# Design review: a nanobody against the small subunit of molybdopterin synthase

The target is the small subunit of molybdopterin synthase: MATVNFLGPINKKSISVTCSSLKELKEFLSEDKDLKEWLSLCAVAVNDKIVSSLDIKLKDDDVVNLLPPVSGG

The starting nanobody, numbered sequentially along its chain, is: EVQLLESGGGEVQPGGSLRLSCAASGFSVSDYSMSWYRQAPGKQREWVSIINPKGATAYAESVKGRFTISRDNAKNTLYLQMSSLRAEDTAVYYCARARTARDPSRSESAMAYWGQGTLVTVKP

Co-folded model of the target and the binder:
Amino acid sequence: MATVNFLGPINKKSISVTCSSLKELKEFLSEDKDLKEWLSLCAVAVNDKIVSSLDIKLKDDDVVNLLPPVSGG
Amino acid sequence: EVQLLESGGGEVQPGGSLRLSCAASGFSVSDYSMSWYRQAPGKQREWVSIINPKGATAYAESVKGRFTISRDNAKNTLYLQMSSLRAEDTAVYYCARARTARDPSRSESAMAYWGQGTLVTVKP
Repeated sequence: MATVNFLGPINKKSISVTCSSLKELKEFLSEDKDLKEWLSLCAVAVNDKIVSSLDIKLKDDDVVNLLPPVSGG
Repeated sequence: EVQLLESGGGEVQPGGSLRLSCAASGFSVSDYSMSWYRQAPGKQREWVSIINPKGATAYAESVKGRFTISRDNAKNTLYLQMSSLRAEDTAVYYCARARTARDPSRSESAMAYWGQGTLVTVKP
């Protein structure tokens, strides 16, 4: 399972998920209306590397950080 | 009428295992996000796990690697397989149906229906 951290103002506890790709994870998190709005704003890091593709596969023990913008805040 | 009925609770030794069941009626368990919550004596109810209609699952970090949520669509039943149980897992466990697939926050209004609960006691 991958761990998902919600950083900064997202203010949600970390969770572990069974999604096998960032695409699946985004679809899963988008089912939460509050997170859906954050997902359009956040950068995504997998194991401390910013990624630009949703085709990244997730492995056990991967760490996904959702990095919201800090401007305006 | 929507009904949820938990079973499978009981007394177990530390390190032991239990499987909780939640028999559903009035809807198909595959059509909604289904969750497990728990409430220890004197504490707020907390989210444990969720499975959405597509079968994706998520877990609170406190149960990661020890608990597994699943469902059997033919029996219309949600399960929580618990292993490596600890004293802090002692609680009344509830299954709940979301109105829609939603995050694990227990403060969300997305949980429309709740079962009556089943007690799990892990001996000290």

All structures and binding outcomes here are computed predictions, with no experimental measurement behind them.

## The CDR2 and CDR3 loops

Round 1 mutates the binder's asparagine 52 to arginine. In the starting design, which is the first reference, this CDR2 residue rests against Phe28 and Glu31 on the target helix and hydrogen-bonds to the glutamate. Predicted binding after the mutation is weaker, and the reference stays. The variant has no reliable bound structure, so its contacts cannot be read. Arginine could in principle pair with Glu31, but it may be too long for the space asparagine occupies.

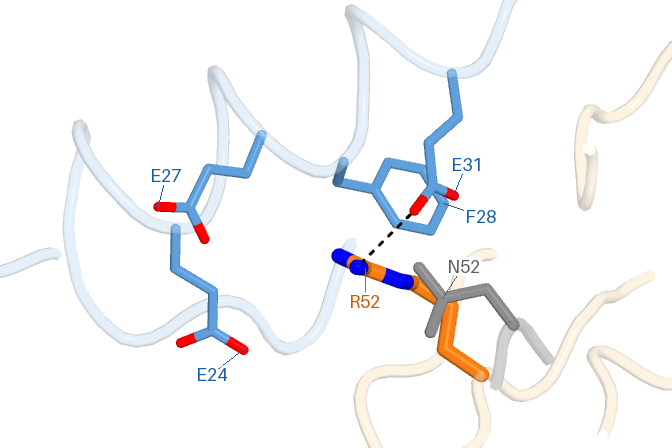
Asparagine 52 to arginine, with the old side chain in gray, the new one in orange, and target Glu24, Glu27, Phe28 and Glu31 in blue. Only one of the repeated predictions is pictured each time, with dashes for its possible hydrogen bonds; only those that persist from model to model count as bonds in the text.

Round 2 changes alanine 101 to serine in CDR3, where the alanine only grazes target Glu31 and Asp32. Compared with the reference, the variant shows essentially no change in predicted affinity, and alanine is retained. Ser101 makes no lasting contact with the target, so the added hydroxyl presumably has nothing to work with.

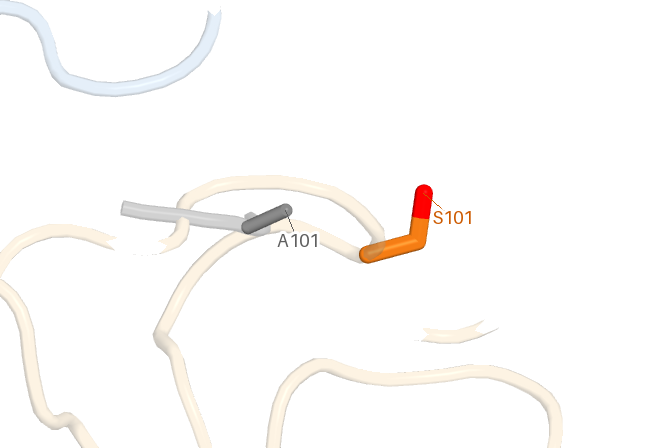
Alanine 101 to serine, with the old binder laid onto the new pose and no target residue near enough to draw.

Round 3 takes alanine 56 to leucine in CDR2. The alanine's methyl group touches target Phe28. Set against the reference, the variant is predicted to bind better, and it becomes the new reference. Leu56 keeps the Phe28 contact and also reaches target Cys19. The likely benefit is fuller coverage of a nonpolar patch, apparently enough to outweigh a new close approach between two positive residues, binder Arg106 and target Lys12.

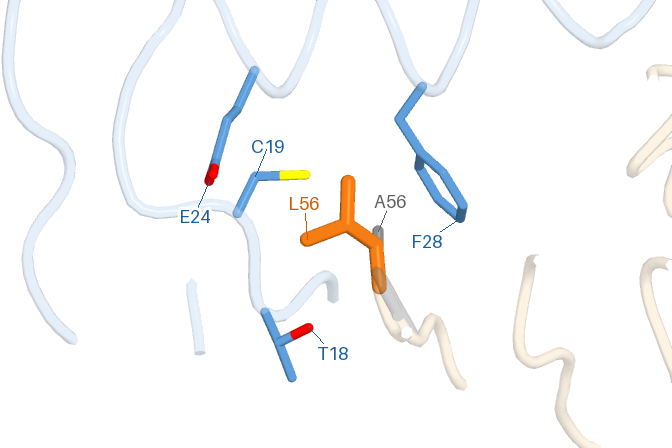
Alanine 56 to leucine, beside target Thr18, Cys19, Glu24 and Phe28.

Round 4 changes threonine 57 to tyrosine. This CDR2 threonine pairs its backbone with that of target Thr18, and both its backbone and its hydroxyl form further hydrogen bonds to that residue. Modelled binding after the mutation is far weaker, so threonine stays. The variant cannot be placed on the target with confidence. A plausible reading is that a large ring does not fit where the two chains run close enough to bond through their backbones.

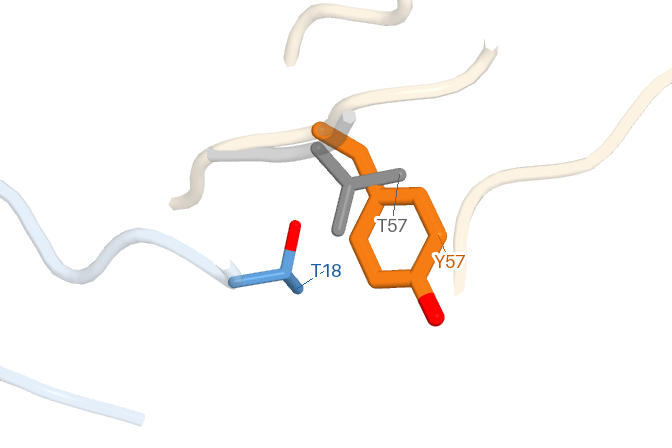
Threonine 57 to tyrosine, next to target Thr18.

Round 5 mutates serine 105 to arginine in CDR3, where the serine has only a marginal contact with target Asp32. Relative to the reference, computed affinity is about the same, and the mutation is not carried forward. Arg105 lies against Asp32 without forming a salt bridge. Bringing opposite charges together seems to earn little here, perhaps because water already solvates both well.

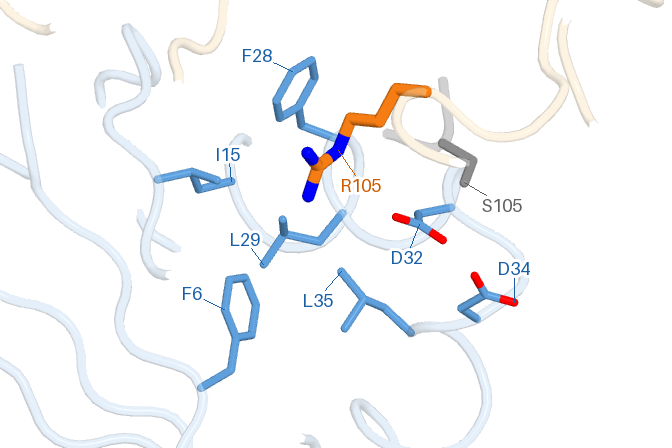
Serine 105 to arginine, among target residues including Ile15, Phe28, Asp32 and Asp34.

## CDR2 around target Phe28

Round 6 changes leucine 56 to phenylalanine. In the reference, the leucine contacts target Cys19 and Phe28. Against that design, the variant's predicted binding is inferior, and leucine stays. Phe56 holds both contacts and adds target Glu24, but the salt bridge between binder Lys54 and target Glu27 disappears. The broad, rigid ring may fit only by shifting the loop, so touching more of the target need not mean a better fit.

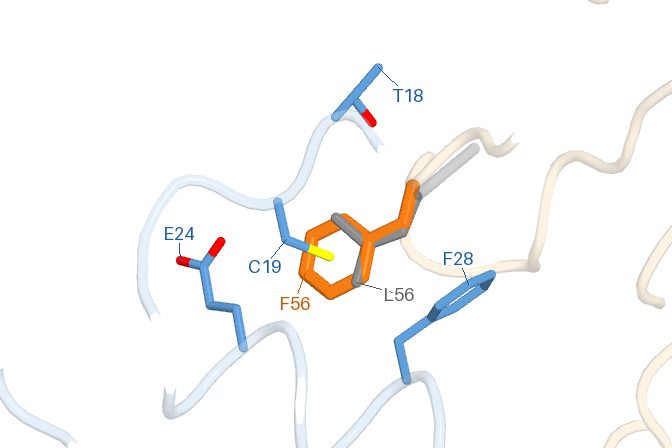
Leucine 56 to phenylalanine, with target Thr18, Cys19, Glu24 and Phe28.

Round 7 takes leucine 56 to isoleucine, starting from the same contacts with target Cys19 and Phe28. Binding after this mutation is predicted to be stronger, and the Ile56 design becomes the reference. The new side chain sits against target Glu24 and Phe28 and gives up Cys19, while binder Pro104 gains a contact with target Asp32. Leucine and isoleucine are the same size, which points to shape: branching nearer the backbone may suit this face of the helix better.

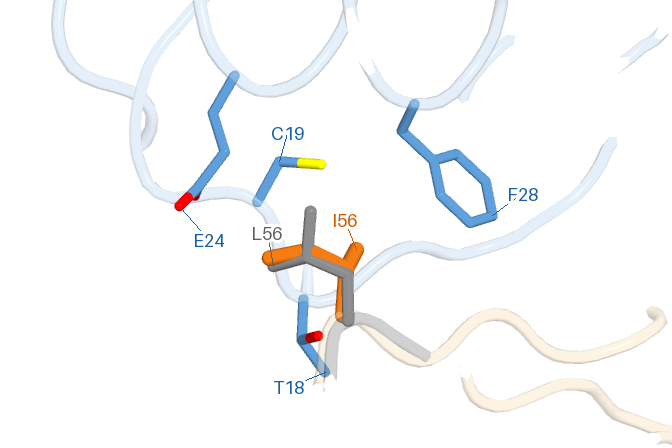
Leucine 56 to isoleucine, with target Thr18, Cys19, Glu24 and Phe28.

Round 8 mutates asparagine 52 to lysine. In the current reference, the asparagine's steady contact is with target Phe28. By comparison, the binder carrying lysine shows a loss of predicted affinity and is set aside. Lys52 keeps Phe28 and forms a salt bridge with target Glu31, and binder Ile56 picks up target Cys19. These added contacts do not explain the loss, though ordering and partly desolvating a long charged side chain may cost more than the bridge returns.

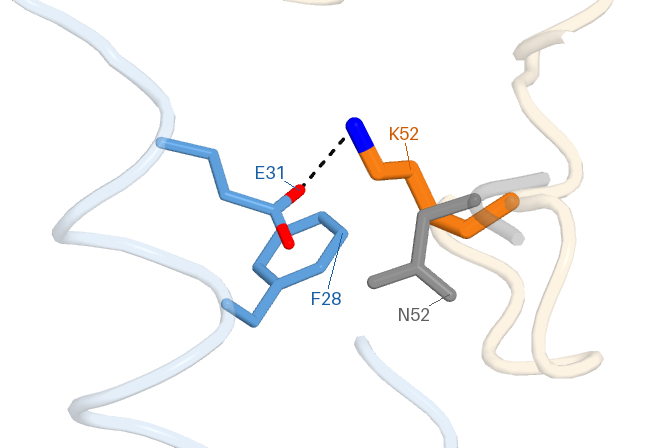
Asparagine 52 to lysine, facing target Phe28 and Glu31.

Round 9 changes asparagine 52 to leucine, replacing the amide beside target Phe28 with a hydrocarbon of similar outline. Set against the reference, this variant is computed to bind less well, and asparagine stays. Leu52 still touches Phe28, and binder Ile56 again reaches target Cys19, so the contacts offer no clear cause. Taken together, arginine, lysine and leucine suggest that the position prefers a compact, neutral, polar side chain.

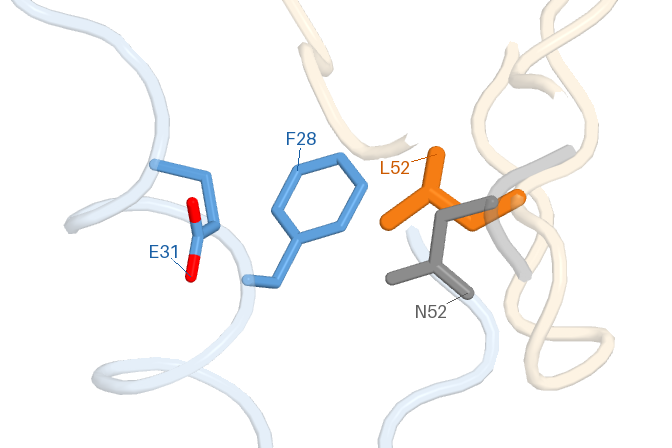
Asparagine 52 to leucine, facing target Phe28 and Glu31.

Round 10 takes alanine 58 to glutamate. This CDR2 alanine nestles against Val17 on the target strand and Phe28 on the helix. Predicted binding after the mutation is much weaker, and the reference is unchanged. No dependable bound arrangement emerges. Glutamate probably brings both excess length and an unpaired charge into a snug, nonpolar space.

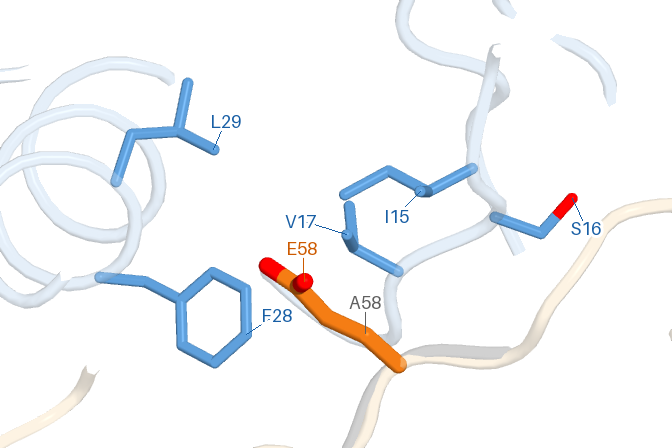
Alanine 58 to glutamate, with the variant laid onto the reference pose near target Ile15, Ser16, Val17, Phe28 and Leu29.

## The target helix and the Thr18 edge

Round 11 mutates proline 104 to isoleucine in CDR3. The proline lies against target Glu31 and Asp32, where the helix gives way to a loop. Compared with the reference, the variant shows a large gain in predicted affinity and takes over as the reference. Ile104 retains both contacts, extends to target Phe28, and forms a hydrogen bond between its own backbone and that of Glu31. Two effects probably combine: the branched side chain covers more of the aromatic ring, and replacing proline supplies a backbone NH that can donate a hydrogen bond. This one mutation cannot separate them.

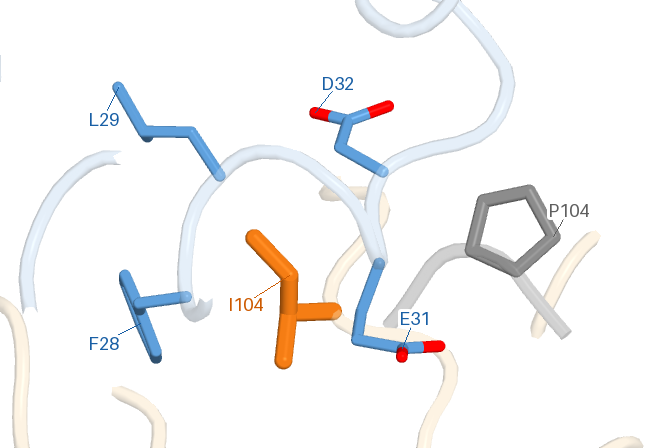
Proline 104 to isoleucine, with the old binder laid onto the new pose beside target Phe28, Leu29, Glu31 and Asp32.

Round 12 changes threonine 57 to serine, at the residue that bonds to target Thr18 through both backbone and side chain. The variant's modelled binding is about level with that of the reference, and threonine is kept. Ser57 preserves the hydrogen bonds made by its backbone but loses the one from the side chain. Read alongside the tyrosine result, this suggests that the backbone does the main work and the side chain chiefly needs to be small enough to allow it.

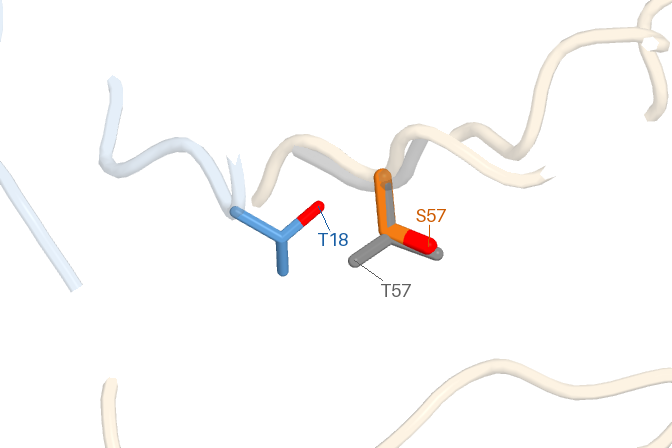
Threonine 57 to serine, next to target Thr18.

Round 13 takes lysine 54 to tyrosine in CDR2. In this reference, the lysine only brushes target Glu27. Expected binding after the mutation is about the same, so lysine stays. Tyr54 finds no stable partner. Elsewhere, binder Asp103 gains a salt bridge with target Lys33, and binder Ser105 hydrogen-bonds to target Asp32 and the backbone of Lys33, with no evident net benefit. Position 54 appears peripheral, since it can lose its charge at little cost.

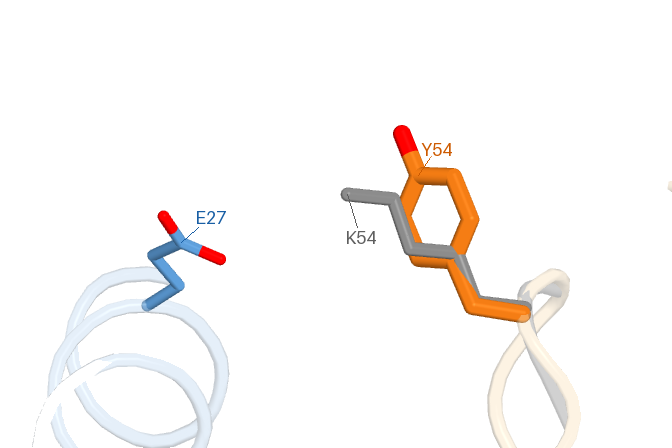
Lysine 54 to tyrosine, near target Glu27.

## The target's Asp32 loop and Val17 strand

Round 14 mutates aspartate 103 to proline in CDR3. The aspartate makes only glancing contact with target Glu31, Asp32 and Lys33. Relative to the reference, the binder carrying proline shows a large loss of computed affinity and is dropped. Pro103 rests against Glu31, but neighboring binder Arg102 loses both its close contact and its salt bridge with that glutamate. Binder Asn52 regains its hydrogen bond to Glu31, and binder Lys54 its salt bridge to target Glu27, without making up the difference. Proline likely bends the loop away from a useful shape, showing how a residue with little direct contact can still position its neighbors.

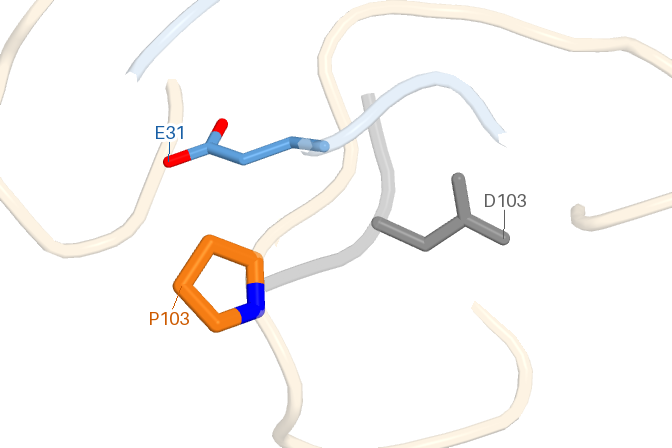
Aspartate 103 to proline, with the old binder laid onto the new pose beside target Glu31.

Round 15 changes alanine 58 to glutamine. In this reference, the alanine sits against target Phe28. When the two designs are compared, the variant's predicted binding is far inferior, and alanine stays. Gln58 touches target Ile15 and Val17 as well as Phe28. Binder Glu61 also reaches Ile15, and binder Asp103 forms a salt bridge with target Lys33. Since neutral glutamine and charged glutamate both fare badly, charge alone is an unlikely cause. More probably, a long polar side chain is crowded and poorly satisfied in this hydrophobic space.

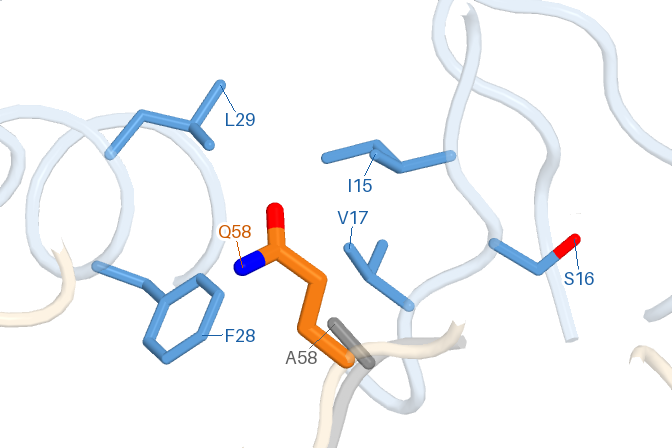
Alanine 58 to glutamine, among target Ile15, Ser16, Val17, Phe28 and Leu29.

Round 16 takes serine 105 to histidine. The serine lightly touches target Glu31, Asp32 and Asp34. Binding after the mutation is predicted to be far weaker, and the reference stands. His105 settles against Asp32, while binder Arg102 loses its close contact with Glu31 and binder Ile104 loses its backbone hydrogen bond to it. Arginine is tolerated here in round 5, so size alone is a poor explanation. The ring's shape may displace CDR3, or the loop may be less forgiving with Ile104 than with the proline present in that earlier round.

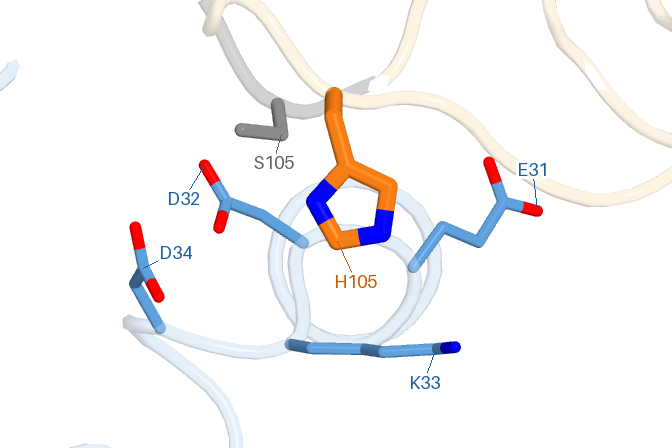
Serine 105 to histidine, beside target Glu31, Asp32, Lys33 and Asp34.

## The whole interface

The best design overall is the reference from round 11, which differs from the start by alanine 56 to isoleucine and proline 104 to isoleucine. It is predicted to bind far better than the starting nanobody, and its interface is modelled with confidence.

Its sequence is: EVQLLESGGGEVQPGGSLRLSCAASGFSVSDYSMSWYRQAPGKQREWVSIINPKGITAYAESVKGRFTISRDNAKNTLYLQMSSLRAEDTAVYYCARARTARDISRSESAMAYWGQGTLVTVKP

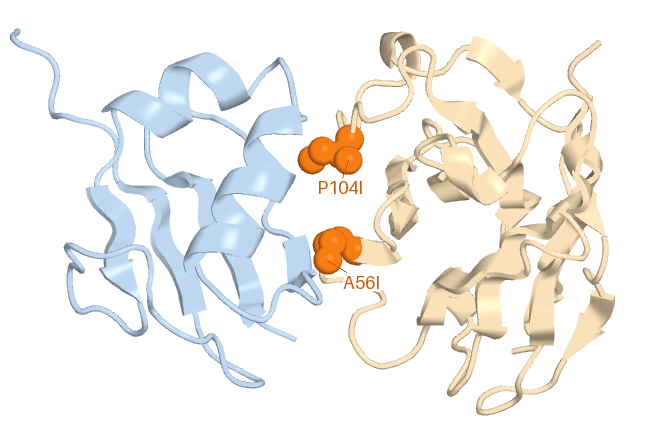
The final complex, with the target in pale blue, the binder in pale orange, and the mutated side chains Ile56 and Ile104 as orange spheres.

The predictions favor a binder that surrounds target Phe28 with closely fitting side chains from positions 52, 56, 58 and 104. Isoleucine is the best residue tried at both 56 and 104, and at 56 leucine also outranks alanine and phenylalanine. Position 58 does best with small, nonpolar alanine, and position 52 with compact, polar asparagine.

Around that center, the models favor backbone hydrogen bonds: binder Thr57 with target Thr18, binder Tyr59 with target Ser16, and binder Ile104 with target Glu31, which also forms a salt bridge with binder Arg102. Either threonine or serine serves at 57. The binder's Trp47, Glu61, Lys64 and Arg106 add contacts around target Ile15 and Ser16, though no mutation tests their importance.

The predictions argue against long polar residues at 58, a large ring at 57, and arginine, lysine or leucine at 52. They also disfavor proline at 103 and histidine at 105, both of which disturb CDR3's modelled contacts with target Glu31. The mutations tried at 54 and 101 make little difference, and extra salt bridges are no reliable guide to improvement. What the predictions reward is a close nonpolar fit around Phe28 with the backbone pairing left intact.